Substitutions in a nanobody modelled against a Tenacibaculum Rrf2 family regulator

The target is a BadM/Rrf2 family transcriptional regulator from Tenacibaculum, possibly a single domain of the full protein.

Target sequence: MLSKKTKYGLKALTFIAKQEKGMMVQIATIAESENISHKFLESILLTLRKSGVLGAKKGKGGGYYMLKDPSDIKMTDIIRTLEGPIAMLPCVSLNYYEKCSDCPDEDSCSVHKLMIQVRDNTLQVLRNNTLADLV

Starting nanobody (VHH), numbered sequentially along the chain: EVQLQESGGGLVQAGGSLRLSCAASGSISSRYHVGWYRQAPGKQREVVAVITNGGVTNYVDSVKGRFTISRDNAKNTVYLQMNSLKPEDTAVYYCNVFRYYGRDDREWGKGTLVTVSS

Computed backbone of the complex, before any changes:
């Protein structure tokens, strides 16, 4: 199940992506429009700025803007940035692999095999979509 | 295909007001956001205001508080109410539609000239 952070991050990104190039978007505008606490949204937007998806301009007339074209931002990149591992179990994570402490053999684990299929199908959907597909 | 025509420009003294209209040949449907843009002589075209398909408005700082974008869905028309005009607002004004950030391949109309005398 995706976190609230990931859900709200996607809502904030789609809101910003619907603005015209050259228009800054203030946190207060997003928070009010998407019904997200200002402090939580601030944390999310900072994460997205550090990842290179968003830019920010300080001061009067400042705010957040898309640093990359929405059609160049793959959904796998967004989910990775906000949620982290796409896998439902550590033992099927491509980037954050951990052997489950209670799994004696991954090759014989039916749960492991099923979750690889879930991961692979999820990745296929996310790889084939960009932020532009959400707007 | 939505075709747009700008009107309502003219000569006005500083401090005055004008209302620009952007008439669409088809529905400015629930998918399109509408922007007003301006281009002063020798400068690049810049966005001035946006109204989203959901009615959310956004403005560049230089016109905030003075300009108001609105839409009338029954008439397929978007308006830009321009109050407290300054000589710096002198430009050809254009409207256009977009679905998301940064589309540069759009066709532009002739625009409507706004001249603000000092």
């Amino acid at each position: 199940m995706l976190s609230k952070k990931t859900k709200y991050g996607l809502k904030a990104l789609t809101f910003i992506a619907k603005q015209e190039k050259g228009m800054m978007v203030q946190i207060a505008t997003i928070a009010e429009s998407e019904n997200i606490s200002h402090k939580f949204l601030e944390s999310i937007l900072l994460t997205l700025r550090k990842s290179g998806v968003l830019g920010a301009k300080k001061g009067k007339g400042g705010g957040y803007y898309m640093l990359k074209d929405p059609s160049d931002i793959k959904m796998t990149d967004i989910i990775r940035t906000l949620e982290g591992p796409i896998a439902m179990l550590p033992c099927v994570s491509l980037n954050y692999y951990e052997k489950c402490s209670d799994c004696p053999d991954e090759d014989s684990c039916s749960v492991h095999k099923l979750m690889i299929q879930v991961r692979d199908n999820t990745l296929q959907v996310l790889r084939n979509n960009t932020l532009a597909d959400l707007v | 295909e939505v075709q747009l025509q700008e009107s309502g420009g003219g000569l006005v003294q500083a401090g005055g007001s004008l209302r620009l209209s952007c008439a669409a040949s088809g529905s400015i449907s629930s998918r399109y956001h509408v922007g007003w843009y301006r281009q002063a002589p020798g400068k690049q075209r810049e966005v001035v205001a946006v109204i989203t398909n959901g009615g959310v408005t956004n403005y560049v700082d230089s016109v905030k508080g003075r300009f108001t974008i609105s839409r009338d869905n029954a008439k397929n028309t978007v308006y830009l109410q321009m109050n407290s005009l300054k000589p710096e607002d002198t430009a050809v004004y254009y409207c256009n539609v977009f679905r998301y950030y940064g589309r540069d391949d759009r066709e532009w109309g002739k625009g409507t000239l706004v001249t603000v005398s000092s």

Every structure and outcome described here comes from prediction, and none has been measured in the laboratory.

The first design, Y101D in the binder's CDR3, is disfavored by the calculation relative to the starting nanobody. Y101 forms a backbone-to-backbone hydrogen bond with target A17 and lies against target E20, K21, M66 and P70. With aspartate, the binder cannot be placed reliably, so any explanation rests on the earlier structure. The short side chain probably covers little of the surface that the ring occupies, and it brings a negative charge close to E20. Y101 is retained.

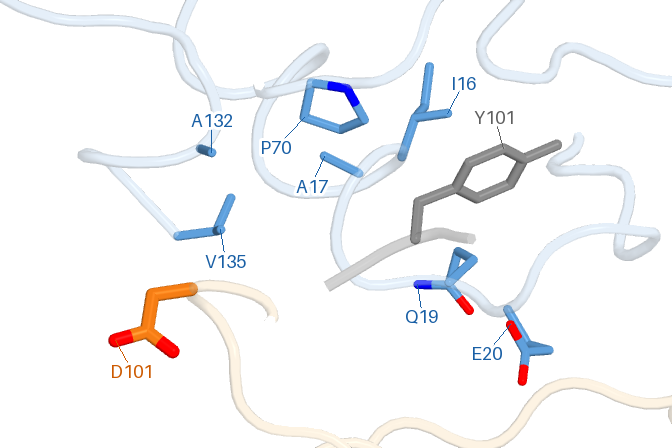
Y101D laid onto the earlier design's pose near target A17, E20 and P70, with the old side chain in gray, the new one in orange and target residues in blue. Only one of the repeated predictions is pictured each time, with dashes for its possible hydrogen bonds; some don't hold up in repeat predictions, and the text doesn't count them.

H33W, in CDR1, is also disfavored. Binder H33 rests against target K18, whereas the tryptophan design has no dependable binding geometry. An indole can stack along a lysine side chain, but it is considerably larger than an imidazole and may not fit here. The starting nanobody remains the best design so far.

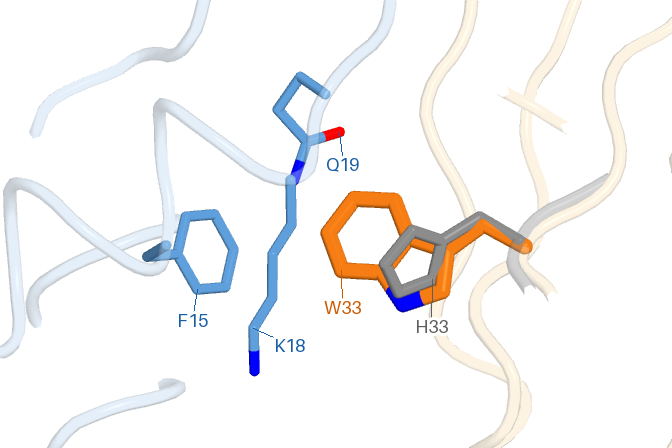
H33W superimposed on the earlier design's pose, with target F15, K18 and Q19.

The calculation favors H33N. The asparagine keeps the contact with target K18, and binder N53 in CDR2 gains a hydrogen bond to the same lysine. Taken with the tryptophan result, this suggests that a compact polar residue at position 33 leaves room for K18 to reach a neighboring acceptor. H33N is carried forward.

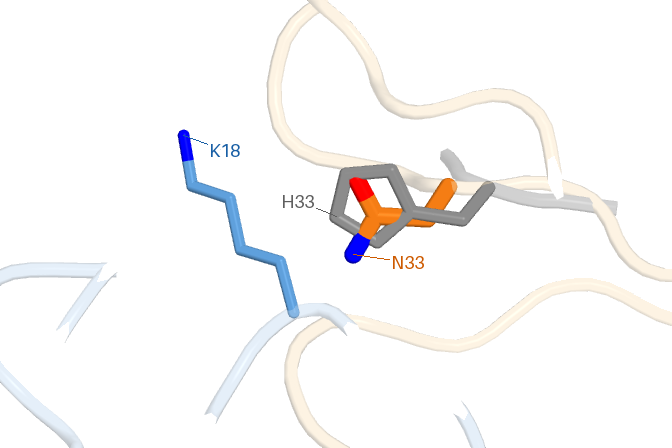
H33N beside target K18.

Y101K, made on the H33N background, is strongly disfavored. The modelled complex becomes uncertain, and the contacts of Y101 with target A17, E20, K21, M66 and P70 have no identifiable replacement. Lysine could in principle pair with E20, but it would also sit near the positively charged K21. Since aspartate is disfavored too, the site appears to tolerate neither charge well. The substitution is dropped.

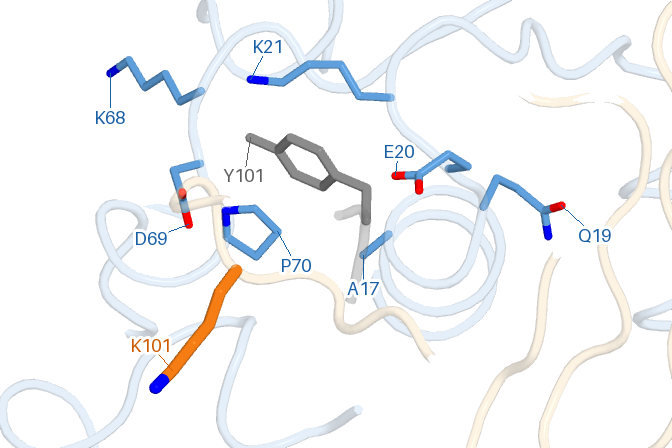
Y101K laid onto the earlier design's pose, with target A17, E20, K21, D69 and P70.

Combining F98L and Y100F in CDR3 gives a design that the calculation strongly disfavors. In the best design so far, binder F98 touches target K18, Q19 and E20, while Y100 covers the nonpolar side chains of target P70, A132 and V135. The variant has no well-defined placement on the target. Leucine removes a flat aromatic face and phenylalanine removes a hydroxyl, but their effects cannot be separated here. Neither substitution is kept.

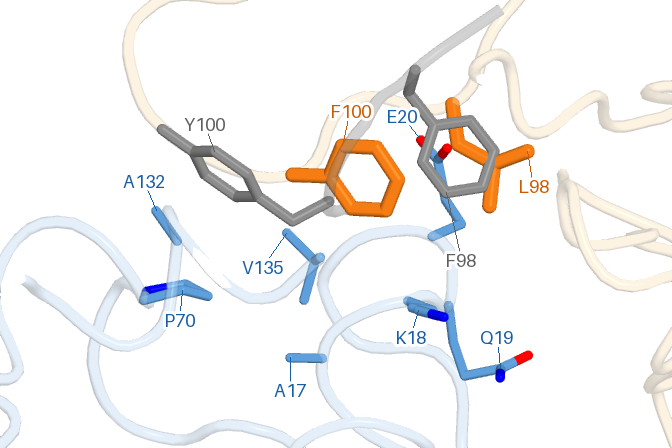
F98L and Y100F, with target K18, Q19, E20, P70, A132 and V135.

N53R together with N58W, both in CDR2, is likewise strongly disfavored. Binder N53 hydrogen bonds to target K18, and N58 hydrogen bonds to target Q19 while touching M23. After the substitutions, the prediction does not settle on a binding arrangement. Arginine would put a positive charge beside K18 in place of an acceptor, and tryptophan would put a bulky ring in place of a small amide. Either could account for the result, and both asparagines stay.

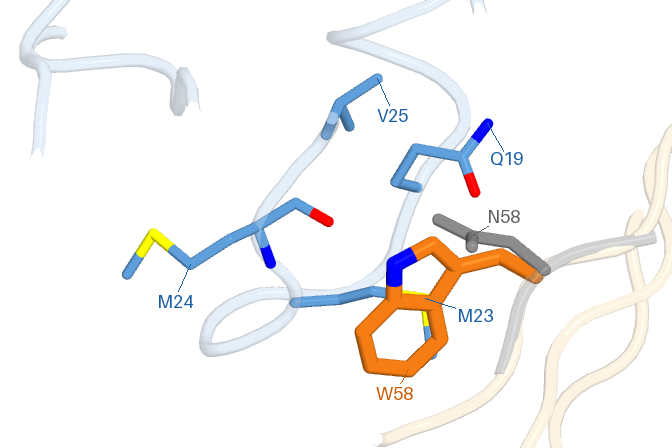
N58W superimposed on the earlier design's pose, with target Q19, M23, M24 and V25.

The calculation strongly disfavors F98R. The phenyl ring of binder F98 lies along target K18, Q19 and E20, and with arginine the position of the binder is unresolved. The nearby E20 is already engaged by binder R106, so another cation may add little while repelling K18. Loss of the rigid ring may also contribute. The H33N design remains the best design so far.

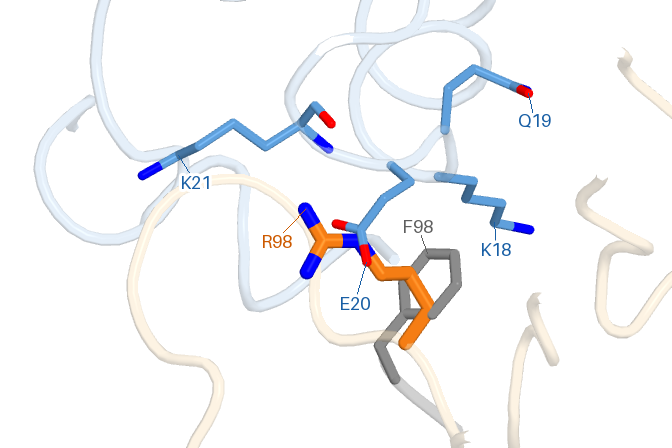
F98R laid onto the earlier design's pose, with target K18, Q19, E20 and K21.

R106N, in CDR3, is strongly disfavored as well. Binder R106 forms a salt bridge with target E20, and the asparagine design yields no trustworthy complex. Asparagine is neutral and much shorter, so it probably cannot reach the carboxylate or offset its charge. This suggests that the salt bridge helps anchor the predicted interface, and R106 is retained.

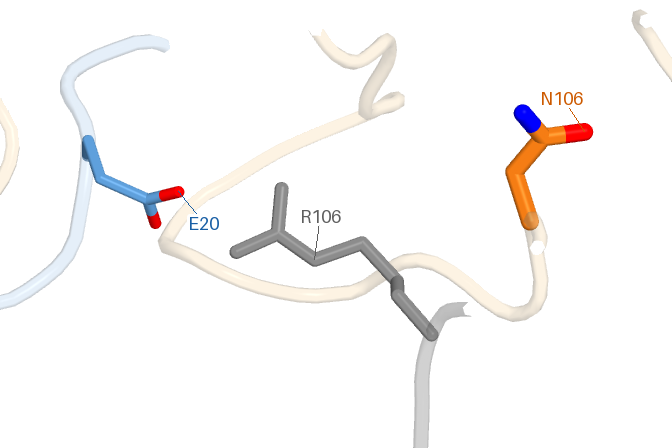
R106N superimposed on the earlier design's pose, with target E20.

Y100V is neither favored nor disfavored by the calculation. Valine keeps the contacts with target P70 and V135, loses A132 and picks up A17. Elsewhere, binder Y101 gains a contact with A17, while the backbone of binder G102 loses a hydrogen bond to target E20. These changes may roughly cancel, and the nonpolar patch does not appear to require an aromatic ring. With no clear gain, Y100 stays.

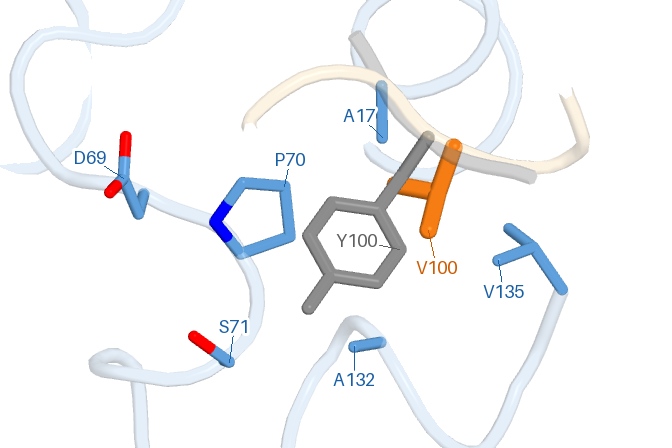
Y100V among target A17, P70, A132 and V135.

V56I, in CDR2, also leaves the calculated outcome essentially unchanged. Valine and isoleucine both lie against target F15, and the extra carbon reaches no new partner. A little more nonpolar bulk seems to offer no advantage here, and the substitution is not adopted.

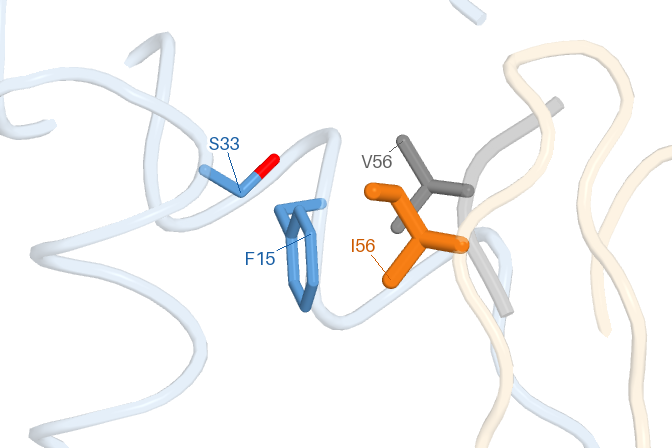
V56I near target F15 and S33.

The CDR2 pair V50M and V56N is favored by the calculation. In the H33N design, binder V50 touches only target M23, whereas the longer, flexible methionine reaches Q19 and E20 as well. N56 preserves the contact with target F15 despite being polar, and binder F98 loses its contact with K18. Wider coverage by methionine is a plausible source of the gain, but neither substitution is tested alone. Both join H33N in the best design so far.

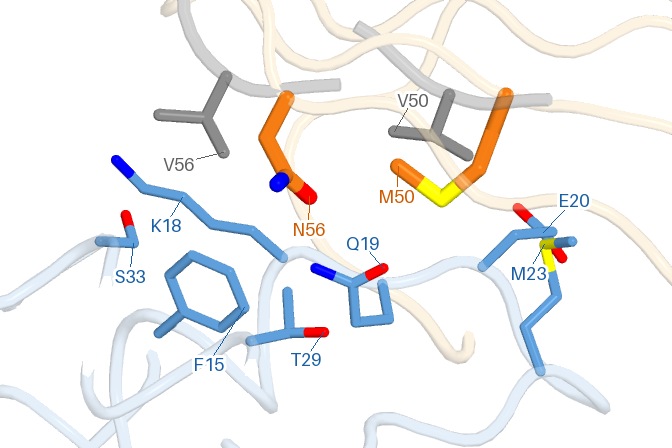
V50M and V56N, with target F15, Q19, E20 and M23.

On this background, the calculation disfavors Y101L. Binder Y101 here has its backbone hydrogen bond to target A17 and touches K21, M66, D69 and P70. Leucine retains only the contacts with K21 and P70. Although the lost hydrogen bond belongs to the main chain, it evidently varies with the side chain, perhaps because the branched, nonpolar leucine seats the loop differently. Removing polarity therefore appears to suit this site no better than adding charge, and Y101 is kept.

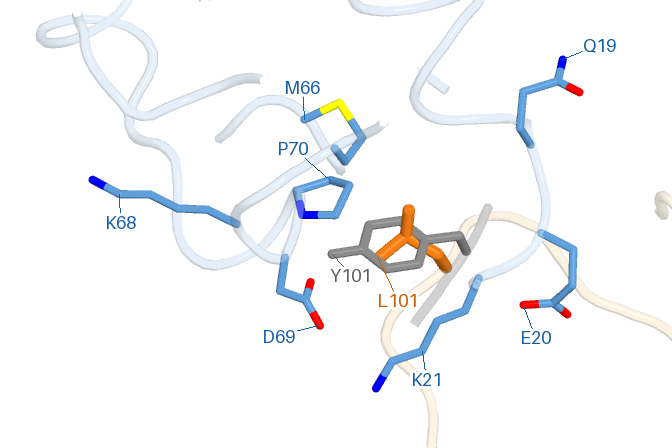
Y101L, with target K21, M66, D69 and P70.

F98Y is favored. Binder F98 touches target Q19 and E20 in the best design so far. Tyrosine stays against E20, gives up the Q19 contact and forms a hydrogen bond to the backbone of target K18. Unlike the leucine and arginine tried earlier, it preserves the ring, and its hydroxyl supplies a neutral partner for the target's main chain. That added bond probably explains the improvement, and F98Y is carried forward.

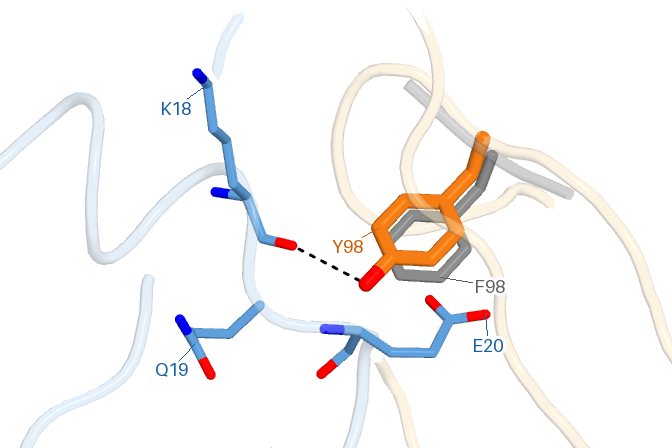
F98Y beside target K18, Q19 and E20.

Y101Q, added to the F98Y design, is favored by the calculation. Glutamine preserves the backbone hydrogen bond with target A17 and the contacts with E20, K21, M66 and P70. The tyrosine's hydrogen bonds to the backbone of target K68 and D69 give way to bonds with the backbone of I16 and Q19. In addition, binder N33 regains contact with K18 and Y100 gains contact with A17, while M50 loses E20. Target I16 and A17 lie near the end of a helix, where main-chain carbonyls often lack partners. A neutral amide with enough reach can plausibly satisfy such groups in a way that aspartate, lysine and leucine do not. This becomes the best design so far.

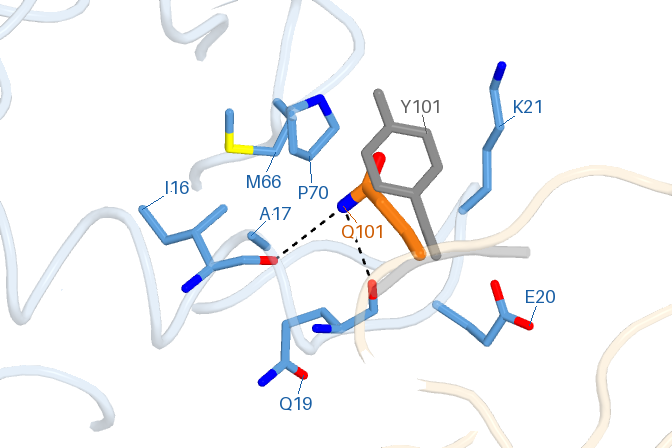
Y101Q among target I16, A17, Q19, E20, K21, M66 and P70.

N33Y in CDR1 with R103L in CDR3 is strongly disfavored by the calculation. Binder N33 touches target K18, and R103 has no consistent partner on the target. No reliable complex emerges for the variant. Crowding by tyrosine would agree with the earlier tryptophan result, but R103L could alter the CDR3 loop, so the effect cannot be assigned to position 33 alone. Neither substitution is kept.

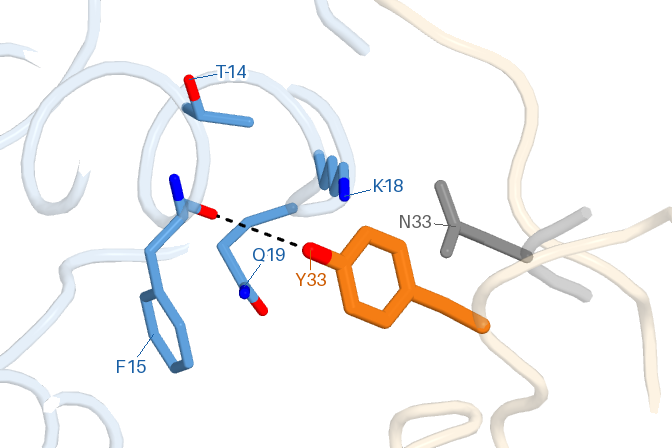
N33Y near target T14, F15, K18 and Q19.

The best design overall carries H33N, V50M, V56N, F98Y and Y101Q. The calculation favors it by a large margin over the starting nanobody, although confidence in its predicted interface is only moderate.

Final sequence: EVQLQESGGGLVQAGGSLRLSCAASGSISSRYNVGWYRQAPGKQREVVAMITNGGNTNYVDSVKGRFTISRDNAKNTVYLQMNSLKPEDTAVYYCNVYRYQGRDDREWGKGTLVTVSS

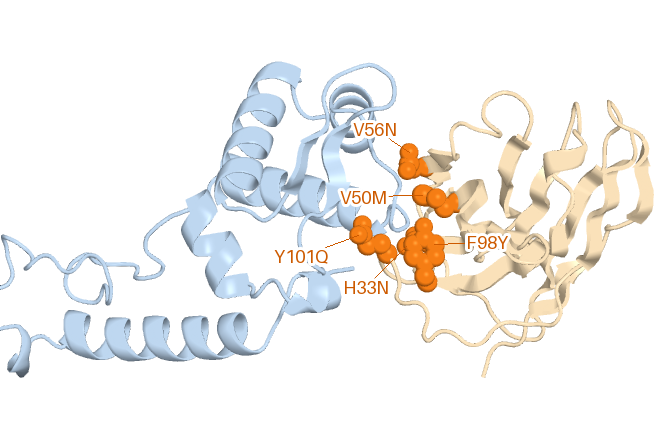
The whole final complex, with the target in pale blue, the binder in pale orange and the side chains that differ from the start as orange spheres.

The predictions favor a binder that surrounds target residues F15 to M24, where a helix runs into a loop, with mostly neutral hydrogen-bonding groups and a well-placed positive charge. Target E20 is central: it forms a salt bridge with binder R106 and hydrogen bonds with framework Y37 and the backbone of G102. The target's main chain from I16 to Q19 is best served by glutamine at binder position 101 and a hydroxyl-bearing ring at 98. Small amides suit the surrounding side chains, with binder N33 and N53 at target K18, and N56 and N58 at Q19. Nonpolar contact comes from binder V47 and M50 against target M23, and from position 100 against P70 and V135, where tyrosine and valine perform similarly.

The predictions argue against aspartate, lysine or leucine at binder position 101, arginine at 98, tryptophan at 33 and loss of the R106 salt bridge. The pairs F98L with Y100F, N53R with N58W, and N33Y with R103L are also disfavored, although the individual contributions within each pair remain unknown.